Q: The target is a bacterial TRAM domain-containing protein: MSSNSRPTFTTAQVTLTNQDEWYPLPDIKVGEGCEVVIKSKTGNTGEINVAHDDDDSKNGPFILDNPGDSLSLRIKNTTQIVVSSSVAGQVVEIITEK

The starting binder is a nanobody, numbered sequentially along its chain: QLQLQESGPGLVKPSETLSLTCTVSGGSVNSRKTAWGWIRQPPGKGLEWIGHINYKGSTYYNPSLENRVTISVDTSKNQFSLKLSSVTAADTAVYYCARGGSWEISPNHRGQGTLVTVSS

Co-folded model of the target and the binder:
Amino acid sequence: MSSNSRPTFTTAQVTLTNQDEWYPLPDIKVGEGCEVVIKSKTGNTGEINVAHDDDDSKNGPFILDNPGDSLSLRIKNTTQIVVSSSVAGQVVEIITEK
Amino acid sequence: QLQLQESGPGLVKPSETLSLTCTVSGGSVNSRKTAWGWIRQPPGKGLEWIGHINYKGSTYYNPSLENRVTISVDTSKNQFSLKLSSVTAADTAVYYCARGGSWEISPNHRGQGTLVTVSS
């Protein structure tokens, strides 16, 4: 039981049910000056591809190659971050400060 | 696993509209950064790109066919479709639906194909 549960940060998960499909992150409030941290869950077996939904370049995605790999982004609209994997059922974990 | 299945009439009369549907399973037709489209292979010839629609709803058609082609998406059925108007015997081919990345479709991610014959 957590007696100190305060909303100073938020967590979320996105399950990438289908392989090779891009999923947006949920809409999460990000505190002024704070970043969104996204992480490949340690139980994953495949890579996590990360891209901006509106990026039409051919530069390719940023890749979290290994379980537990993470990156931080300063972005106002978290739904603009999209993720995919070549392996079905991978999980992306998200944390942000308010 | 992504699976694509073509359906529609195998015989179409000249001057009529060829209408095909592709049912998508193991993925969503609404997937971001994805294009859905059609290719065909006339008897004894190579693959010919017909057109595609990207996840933003923009359509791109082979210039040789563009005045006769319509590609659309039905998100409620997880399907996309091809209409090719004013067909002639030259439109006889095996038709494939296919998936690609943001701006192109790939022959390597296609359905089994369906033969459409244009004949009186």
């Amino acid at each position: 039981m957590s007696s100190n549960s305060r909303p100073t940060f938020t967590t979320a998960q996105v399950t990438l049910t289908n392989q090779d499909e891009w999923y947006p992150l949920p809409d999460i409030k990000v505190g002024e000056g704070c970043e969104v941290v996204i992480k490949s869950k340690t139980g994953n077996t495949g890579e996590i591809n990360v891209a901006h939904d509106d990026d039409d370049s051919k530069n390719g995605p940023f890749i979290l190659d290994n379980p537990g790999d993470s990156l931080s982004l300063r972005i106002k609209n978290t739904t603009q971050i999209v993720v995919s994997s070549s392996v079905a059922g991978q999980v992306v974990e998200i944390i942000t400060e308010k | 696993q992504l699976q694509l299945q073509e359906s529609g009439p195998g015989l179409v009369k000249p001057s009529e509209t060829l209408s095909l549907t592709c049912t998508v399973s193991g993925g969503s037709v609404n997937s971001r950064k994805t294009a859905w489209g059609w290719i065909r292979q006339p008897p004894g010839k190579g693959l010919e790109w017909i057109g595609h629609i990207n996840y933003k709803g923009s359509t791109y058609y082979n210039p040789s066919l563009e005045n006769r082609v319509t590609i659309s998406v039905d998100t409620s059925k997880n399907q996309f479709s091809l209409k090719l108007s004013s067909v002639t015997a030259a439109d006889t081919a095996v038709y494939y639906c296919a998936r690609g990345g943001s701006w192109e479709i790939s022959p390597n991610h296609r359905g089994q194909g369906t033969l459409v014959t244009v004949s009186s």

How does it sit on the target?

A: Mostly through CDR1. Binder S28 and S31 meet target E21 and W22, while binder R32 and K33 lie against target W22 and V82 and reach toward an acidic loop. Y55 in CDR2 and W103 in CDR3 also touch that loop. All structures, gains and losses here are computed rather than measured.

Q: What does R32Y+T34Y+W103R do? R32 forms a salt bridge with target D53, T34 has no stable contact, and W103 rests against target D56.

A: It is predicted to weaken binding, and no reliable pose emerges to show new contacts. Tyrosine has no positive charge to pair with D53, which may contribute.

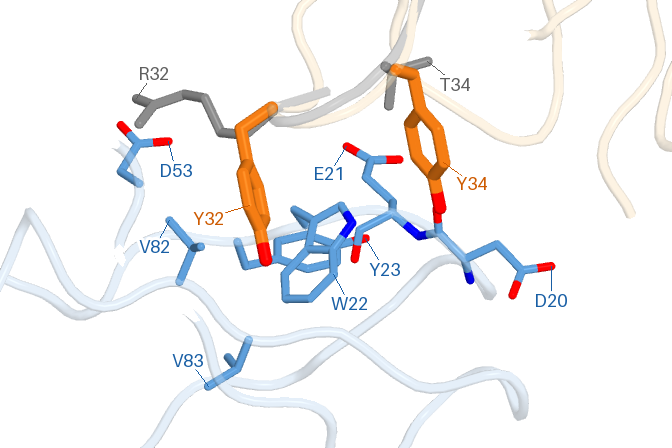
R32Y and T34Y overlaid on the starting pose near target W22 and D53, with old side chains gray, new ones orange and target residues blue. In every panel, a dashed line is a polar contact in that particular model; the text follows the consensus of the predictions, so the two can differ.

Q: And S28N+S31R+R32L? Besides R32, this replaces S28, which has a backbone hydrogen bond with target E21, and S31, which hydrogen-bonds to the backbone of target W22.

A: Computed binding goes down, and the placement is uncertain. Leucine cannot form the salt bridge, and arginine may be too long for the serine's spot.

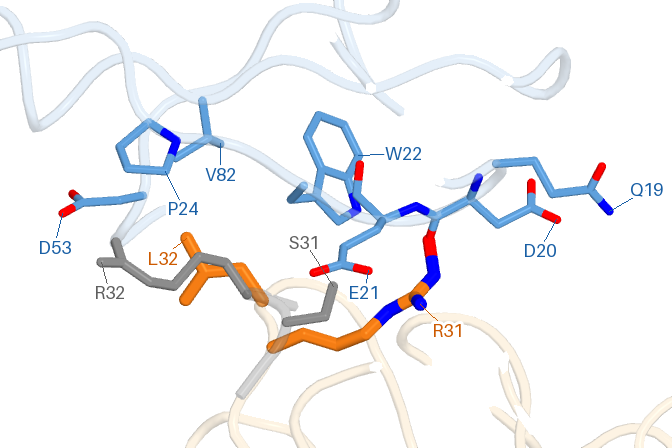
R32L and S31R near target E21, W22 and D53.

Q: S28I+K56V+W103N changes the serine at target E21 and two neighbors of target D56, which K56 only grazes. What follows?

A: Predicted affinity decreases. With no dependable pose, the cause is unclear, though branched isoleucine might disturb the backbone contact with E21.

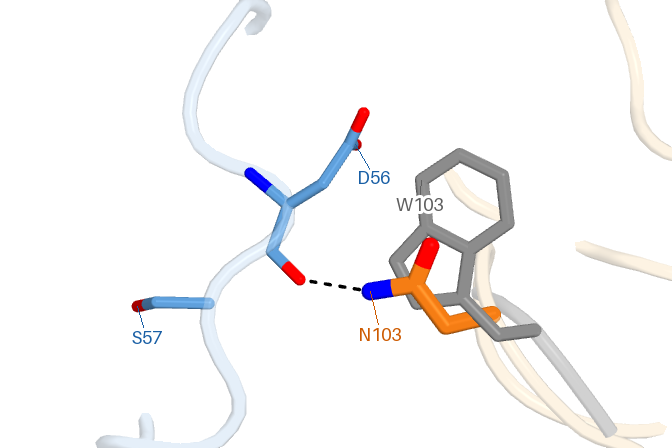
W103N near target D56 and S57.

Q: What about S28K+S31M+R32T, in the stretch lying along target E21 and W22?

A: Predicted binding is weaker, and the contacts are unresolved. Methionine lacks serine's hydroxyl, and threonine is probably too short to cover target W22, P24 and V82 as arginine does.

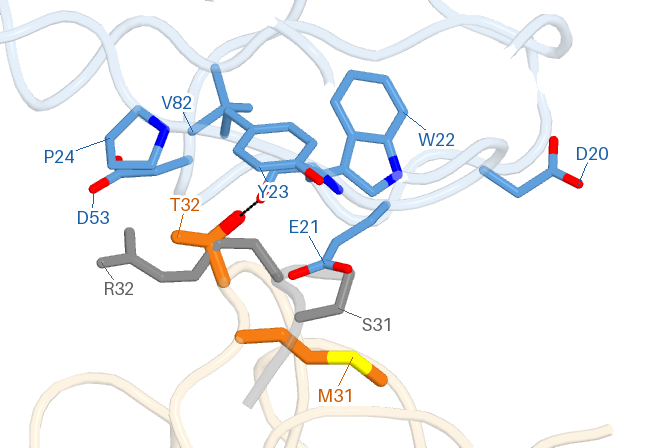
R32T and S31M near target W22, P24 and V82.

Q: In R32Y+S106E+N108S, only the arginine has steady target contacts to begin with. How does this mutant fare?

A: The modelled interface deteriorates, leaving no trustworthy pose. Losing R32 is the likeliest cause, although the added glutamate could also be unwelcome near an acidic site.

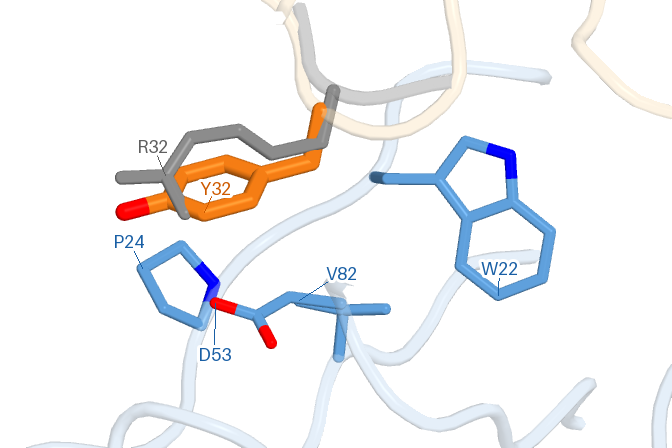
R32Y near target W22, P24, D53 and V82.

Q: S31H+R32K+K56E keeps a positive charge in place of target D53's partner, and alters residues beside target E21 and D56. What happens?

A: Computed binding drops, with no clear placement. Lysine may not reproduce arginine's flat, hydrogen-bonding tip, but the bulkier histidine or repulsion between glutamate and target D56 could equally be responsible.

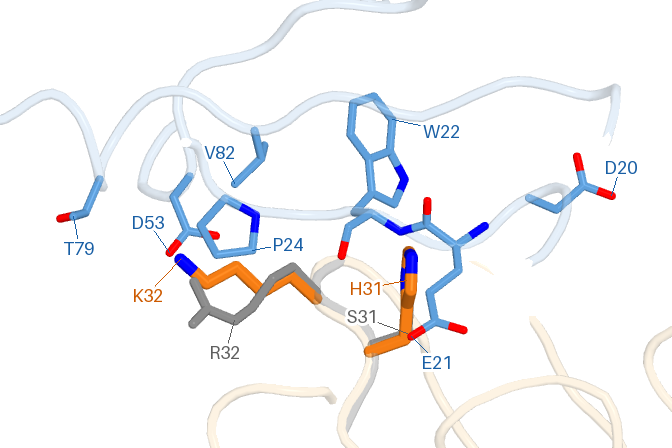
R32K and S31H overlaid on the starting pose near target E21, W22 and D53.

Q: How about G26L+K33I+R99N? G26 and R99 just brush target N18 and D20, respectively, while K33 hydrogen-bonds to the backbone of target H52 and D55.

A: This mutant is predicted to bind more weakly and cannot be placed reliably. Isoleucine has no side-chain amine to offer those backbone carbonyls, a plausible cost.

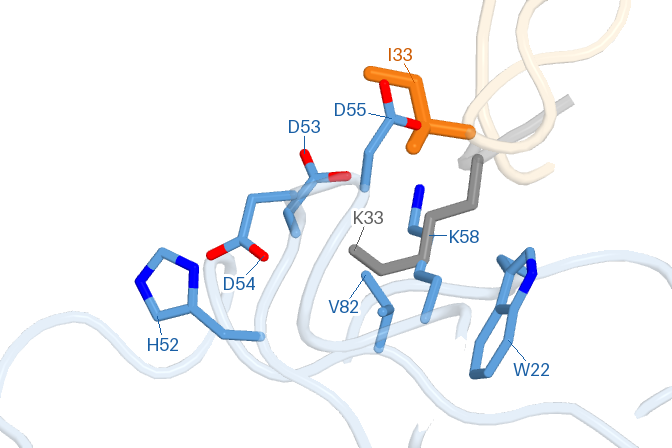
K33I near target W22, H52 and D55.

Q: R32Y+Y60K+W103R replaces the partners of target D53 and D56, plus Y60, which has no lasting contact. The result?

A: Predicted affinity falls, and the pose is undetermined. Positive charge added elsewhere apparently does not make up for the arginine at binder position 32.

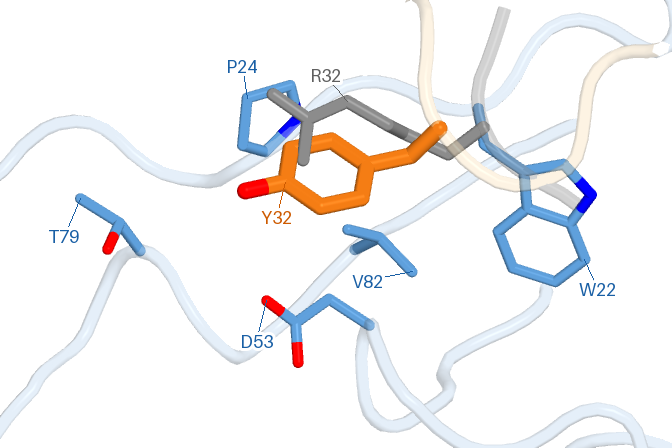
R32Y near target W22, D53 and T79.

Q: And S31D+R32H+R99P, where S31 leans on target E21, R32 pairs with target D53, and R99 skims target D20?

A: The modelled interface worsens, without a credible pose. Aspartate may repel E21, histidine is mostly uncharged, and proline could distort the base of CDR3.

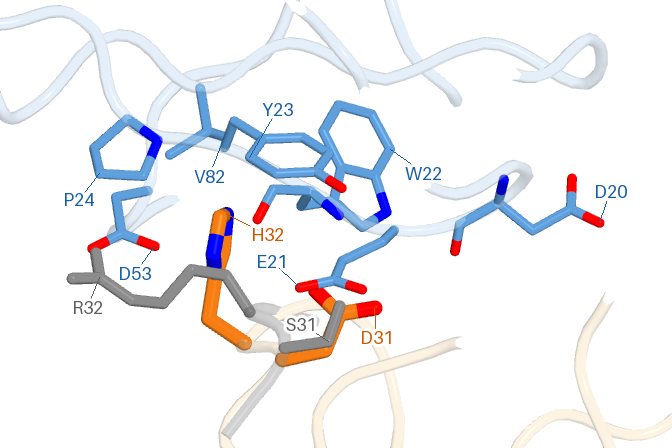
R32H and S31D overlaid on the starting pose near target E21, W22 and D53.

Q: S31P+R32F+K33L changes three residues that all contact target W22. What is predicted?

A: Weaker predicted binding, with no settled arrangement. These nonpolar side chains might suit a tryptophan, but they cannot supply the original hydrogen bonds or salt bridge, so hydrophobicity alone seems insufficient.

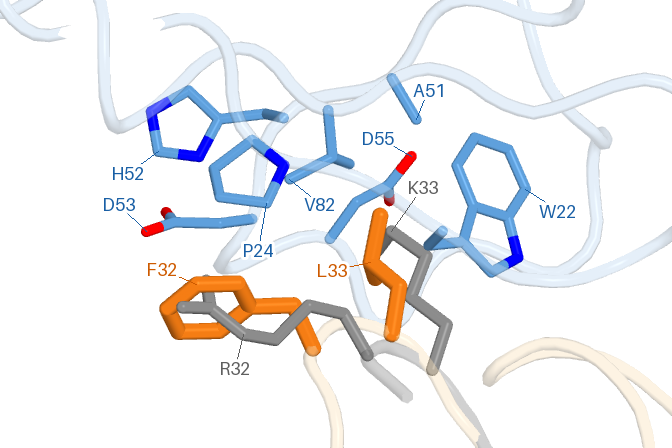
K33L and R32F near target W22, D53 and V82.

Q: What of G26T+K33M+W103R? G26 is close to target N18, K33 holds the backbone of target H52 and D55, and W103 meets target D56.

A: Computed binding goes down, and new contacts cannot be assigned. Methionine approximates lysine's shape without its charge, which hints that the amine matters.

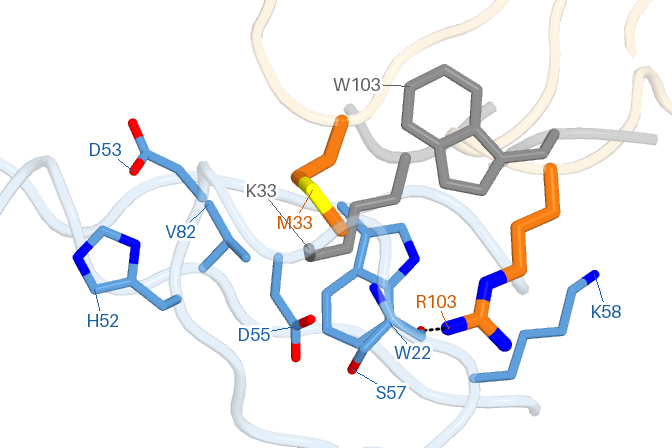
K33M and W103R near target H52, D55 and S57.

Q: S31A+R32Y+I105K replaces two partners of target W22, along with I105, which has no regular partner. How does it compare?

A: It is predicted to weaken binding, so the starting design remains the incumbent. The pose is doubtful, but losing both the serine hydroxyl and the arginine salt bridge is a reasonable explanation.

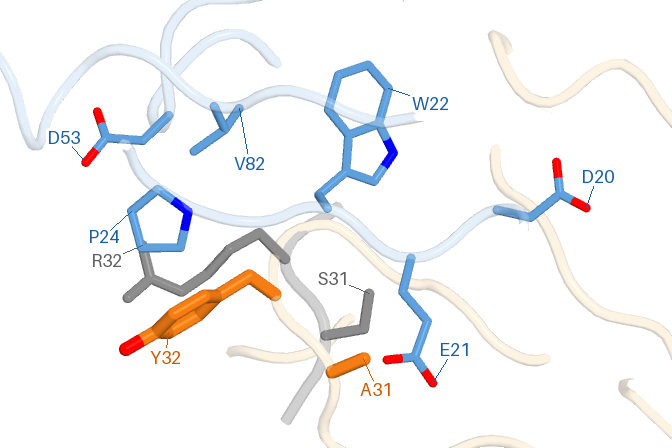
R32Y and S31A near target E21, W22 and D53.

Q: And G26N+S102D+W103R? G26 grazes target N18, S102 makes no stable contact, and W103 lies against target D56.

A: Predicted affinity increases, and all three mutations carry forward into a new incumbent. Binder D102 hydrogen-bonds to target S57, while N26 and R103 only brush target N18 and D56. Binder R32 also gains a backbone-to-backbone hydrogen bond with target W22. Aspartate is a good hydrogen-bond acceptor and may give CDR3 a foothold, but no mutation is tested alone. W103R also appears in three unsuccessful mutants, each lacking R32 or K33.

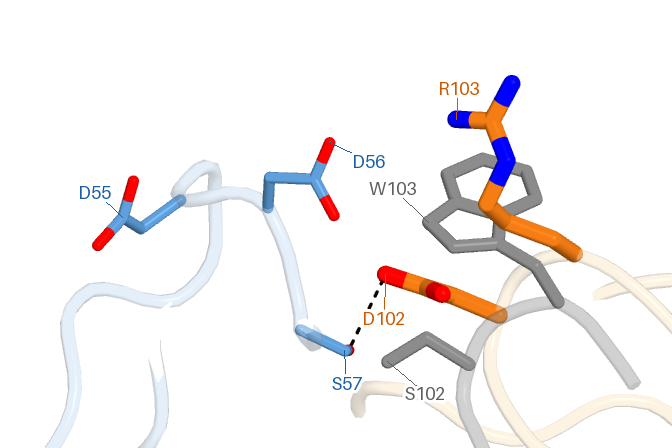
W103R and S102D near target D55, D56 and S57.

Q: On that incumbent, what does K33W+T34Y+G101R do? K33 lies against target W22, A51 and V82 while bonding to the target backbone. T34 and G101 have no steady contacts.

A: Computed binding goes down sharply, and no convincing pose remains. Tryptophan's rigid ring probably cannot follow lysine's slender path to target H52 and D55.

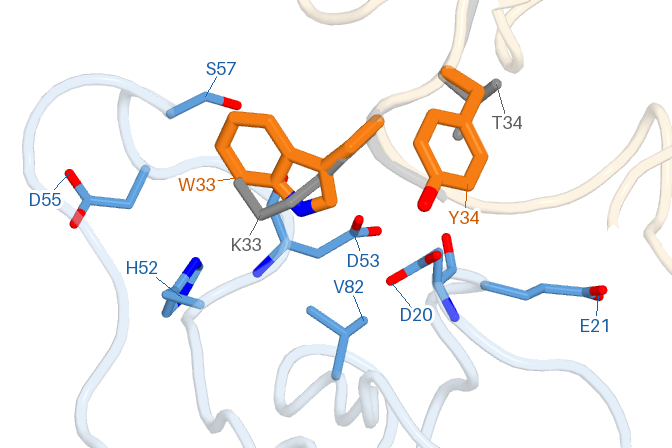
K33W and T34Y overlaid on the incumbent's pose near target H52, D55 and V82.

Q: R32Y+K33W+T34Y replaces both residues covering target W22 and V82, plus their unengaged neighbor. What happens?

A: Predicted binding is far weaker, with the placement unresolved. Three consecutive aromatics may crowd the loop, and two positive charges facing an acidic surface disappear.

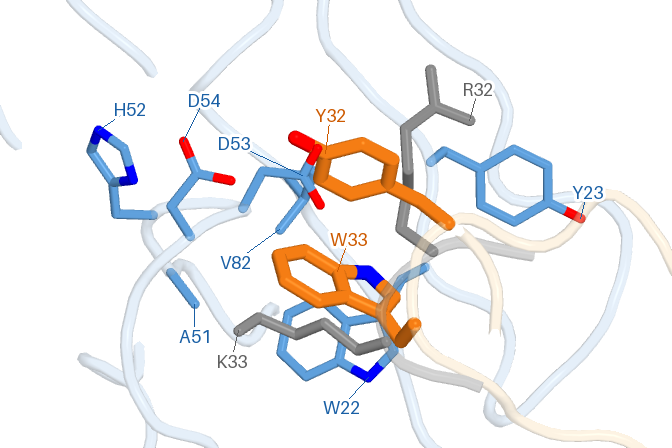
K33W and R32Y overlaid on the incumbent's pose near target W22, D53 and V82.

Q: What about R32Y+T34Y+G101R? Of these, only R32 engages the target, including its bonds to W22 and D53.

A: Predicted affinity decreases greatly, without a firm pose. As in the other R32Y mutants, the missing salt bridge is a suspect, though the accompanying mutations add bulk that could reshape the loops.

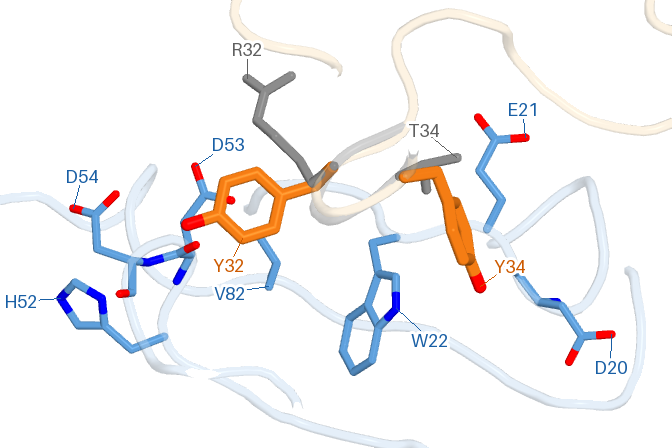
R32Y and T34Y overlaid on the incumbent's pose near target W22, D53 and V82.

Q: And S28D+S31M+Y55H? Both serines contact target E21, and Y55 rests on target D53, hydrogen-bonding to its backbone and side chain.

A: The modelled interface deteriorates markedly, and its contacts are uncertain. Aspartate near E21 may be repelled, and methionine cannot keep S31's side-chain hydrogen bond. The histidine's effect cannot be separated from these.

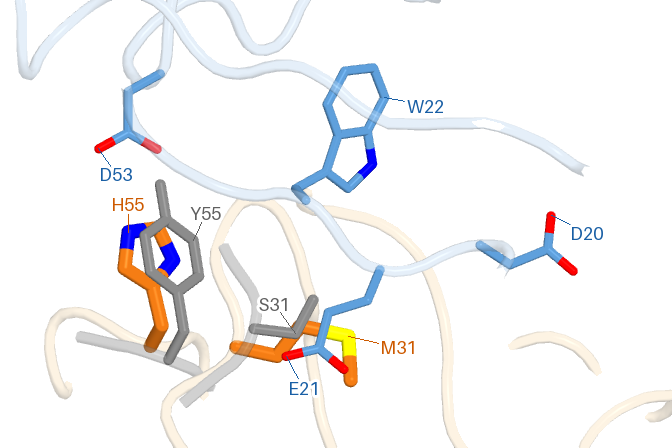
S31M and Y55H near target E21, W22 and D53.

Q: And G27M+Y55W+R103N? G27 lightly touches target N18 and E21, Y55 hydrogen-bonds to target D53, and R103 skims target D56.

A: Predicted binding is far stronger, making this the incumbent. Binder M27 now lies against target D20 and E21. Binder W55 rests on target D53 without tyrosine's hydrogen bonds, and N103 makes only a glancing contact with target D56. Binder R32 loses its packing against D53 but keeps the salt bridge. Methionine plausibly fills space that glycine leaves empty, and tryptophan offers a broader face, though the credit cannot be divided.

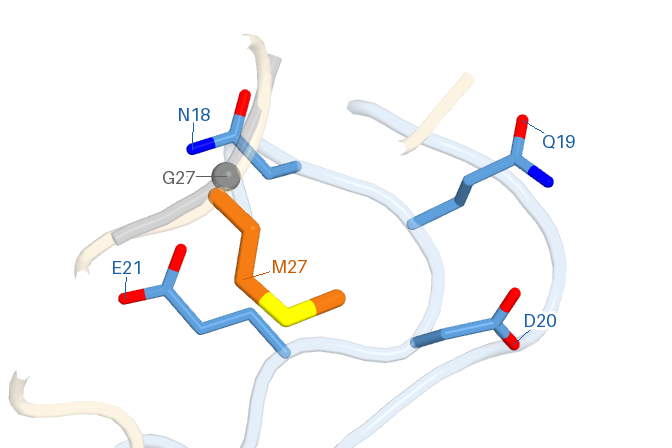
G27M near target N18, D20 and E21.

Q: Which design is best overall?

A: The one carrying G26N+G27M+Y55W+S102D+W103N relative to the start. Its predicted binding is far stronger than the starting design's, and its interface is modelled with moderate confidence.

Its sequence is: QLQLQESGPGLVKPSETLSLTCTVSNMSVNSRKTAWGWIRQPPGKGLEWIGHINWKGSTYYNPSLENRVTISVDTSKNQFSLKLSSVTAADTAVYYCARGGDNEISPNHRGQGTLVTVSS

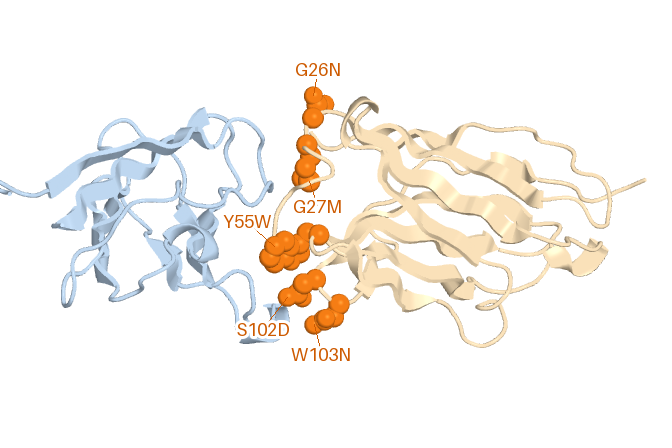
The whole final complex, with the target pale blue, the binder pale orange and side chains that differ from the start as orange spheres.

Q: What does this target want from a binder?

A: The predictions favor a CDR1 with small serines at 28 and 31 along target E21 and W22, followed by R32 and K33. These long, positive side chains seem to do two jobs: they cover target W22 and V82, while their tips bond to target D53 and the backbone of T79, H52 and D55.

Around that core, the best model has flexible, nonpolar methionine at 27, a large aromatic at 55, and a hydrogen-bond acceptor at 102 for target S57. Binder K56 adds a salt bridge to target D54, and R99 a hydrogen bond to the backbone of target D20. Position 103 appears not to need tryptophan.

The thing to avoid is disturbing the core, particularly by trading its positive charges for aromatic or nonpolar side chains. Every mutant with weaker predicted binding alters at least one of S28, S31, R32 and K33, although always alongside other mutations. Both predicted gains keep all four and add contacts around them.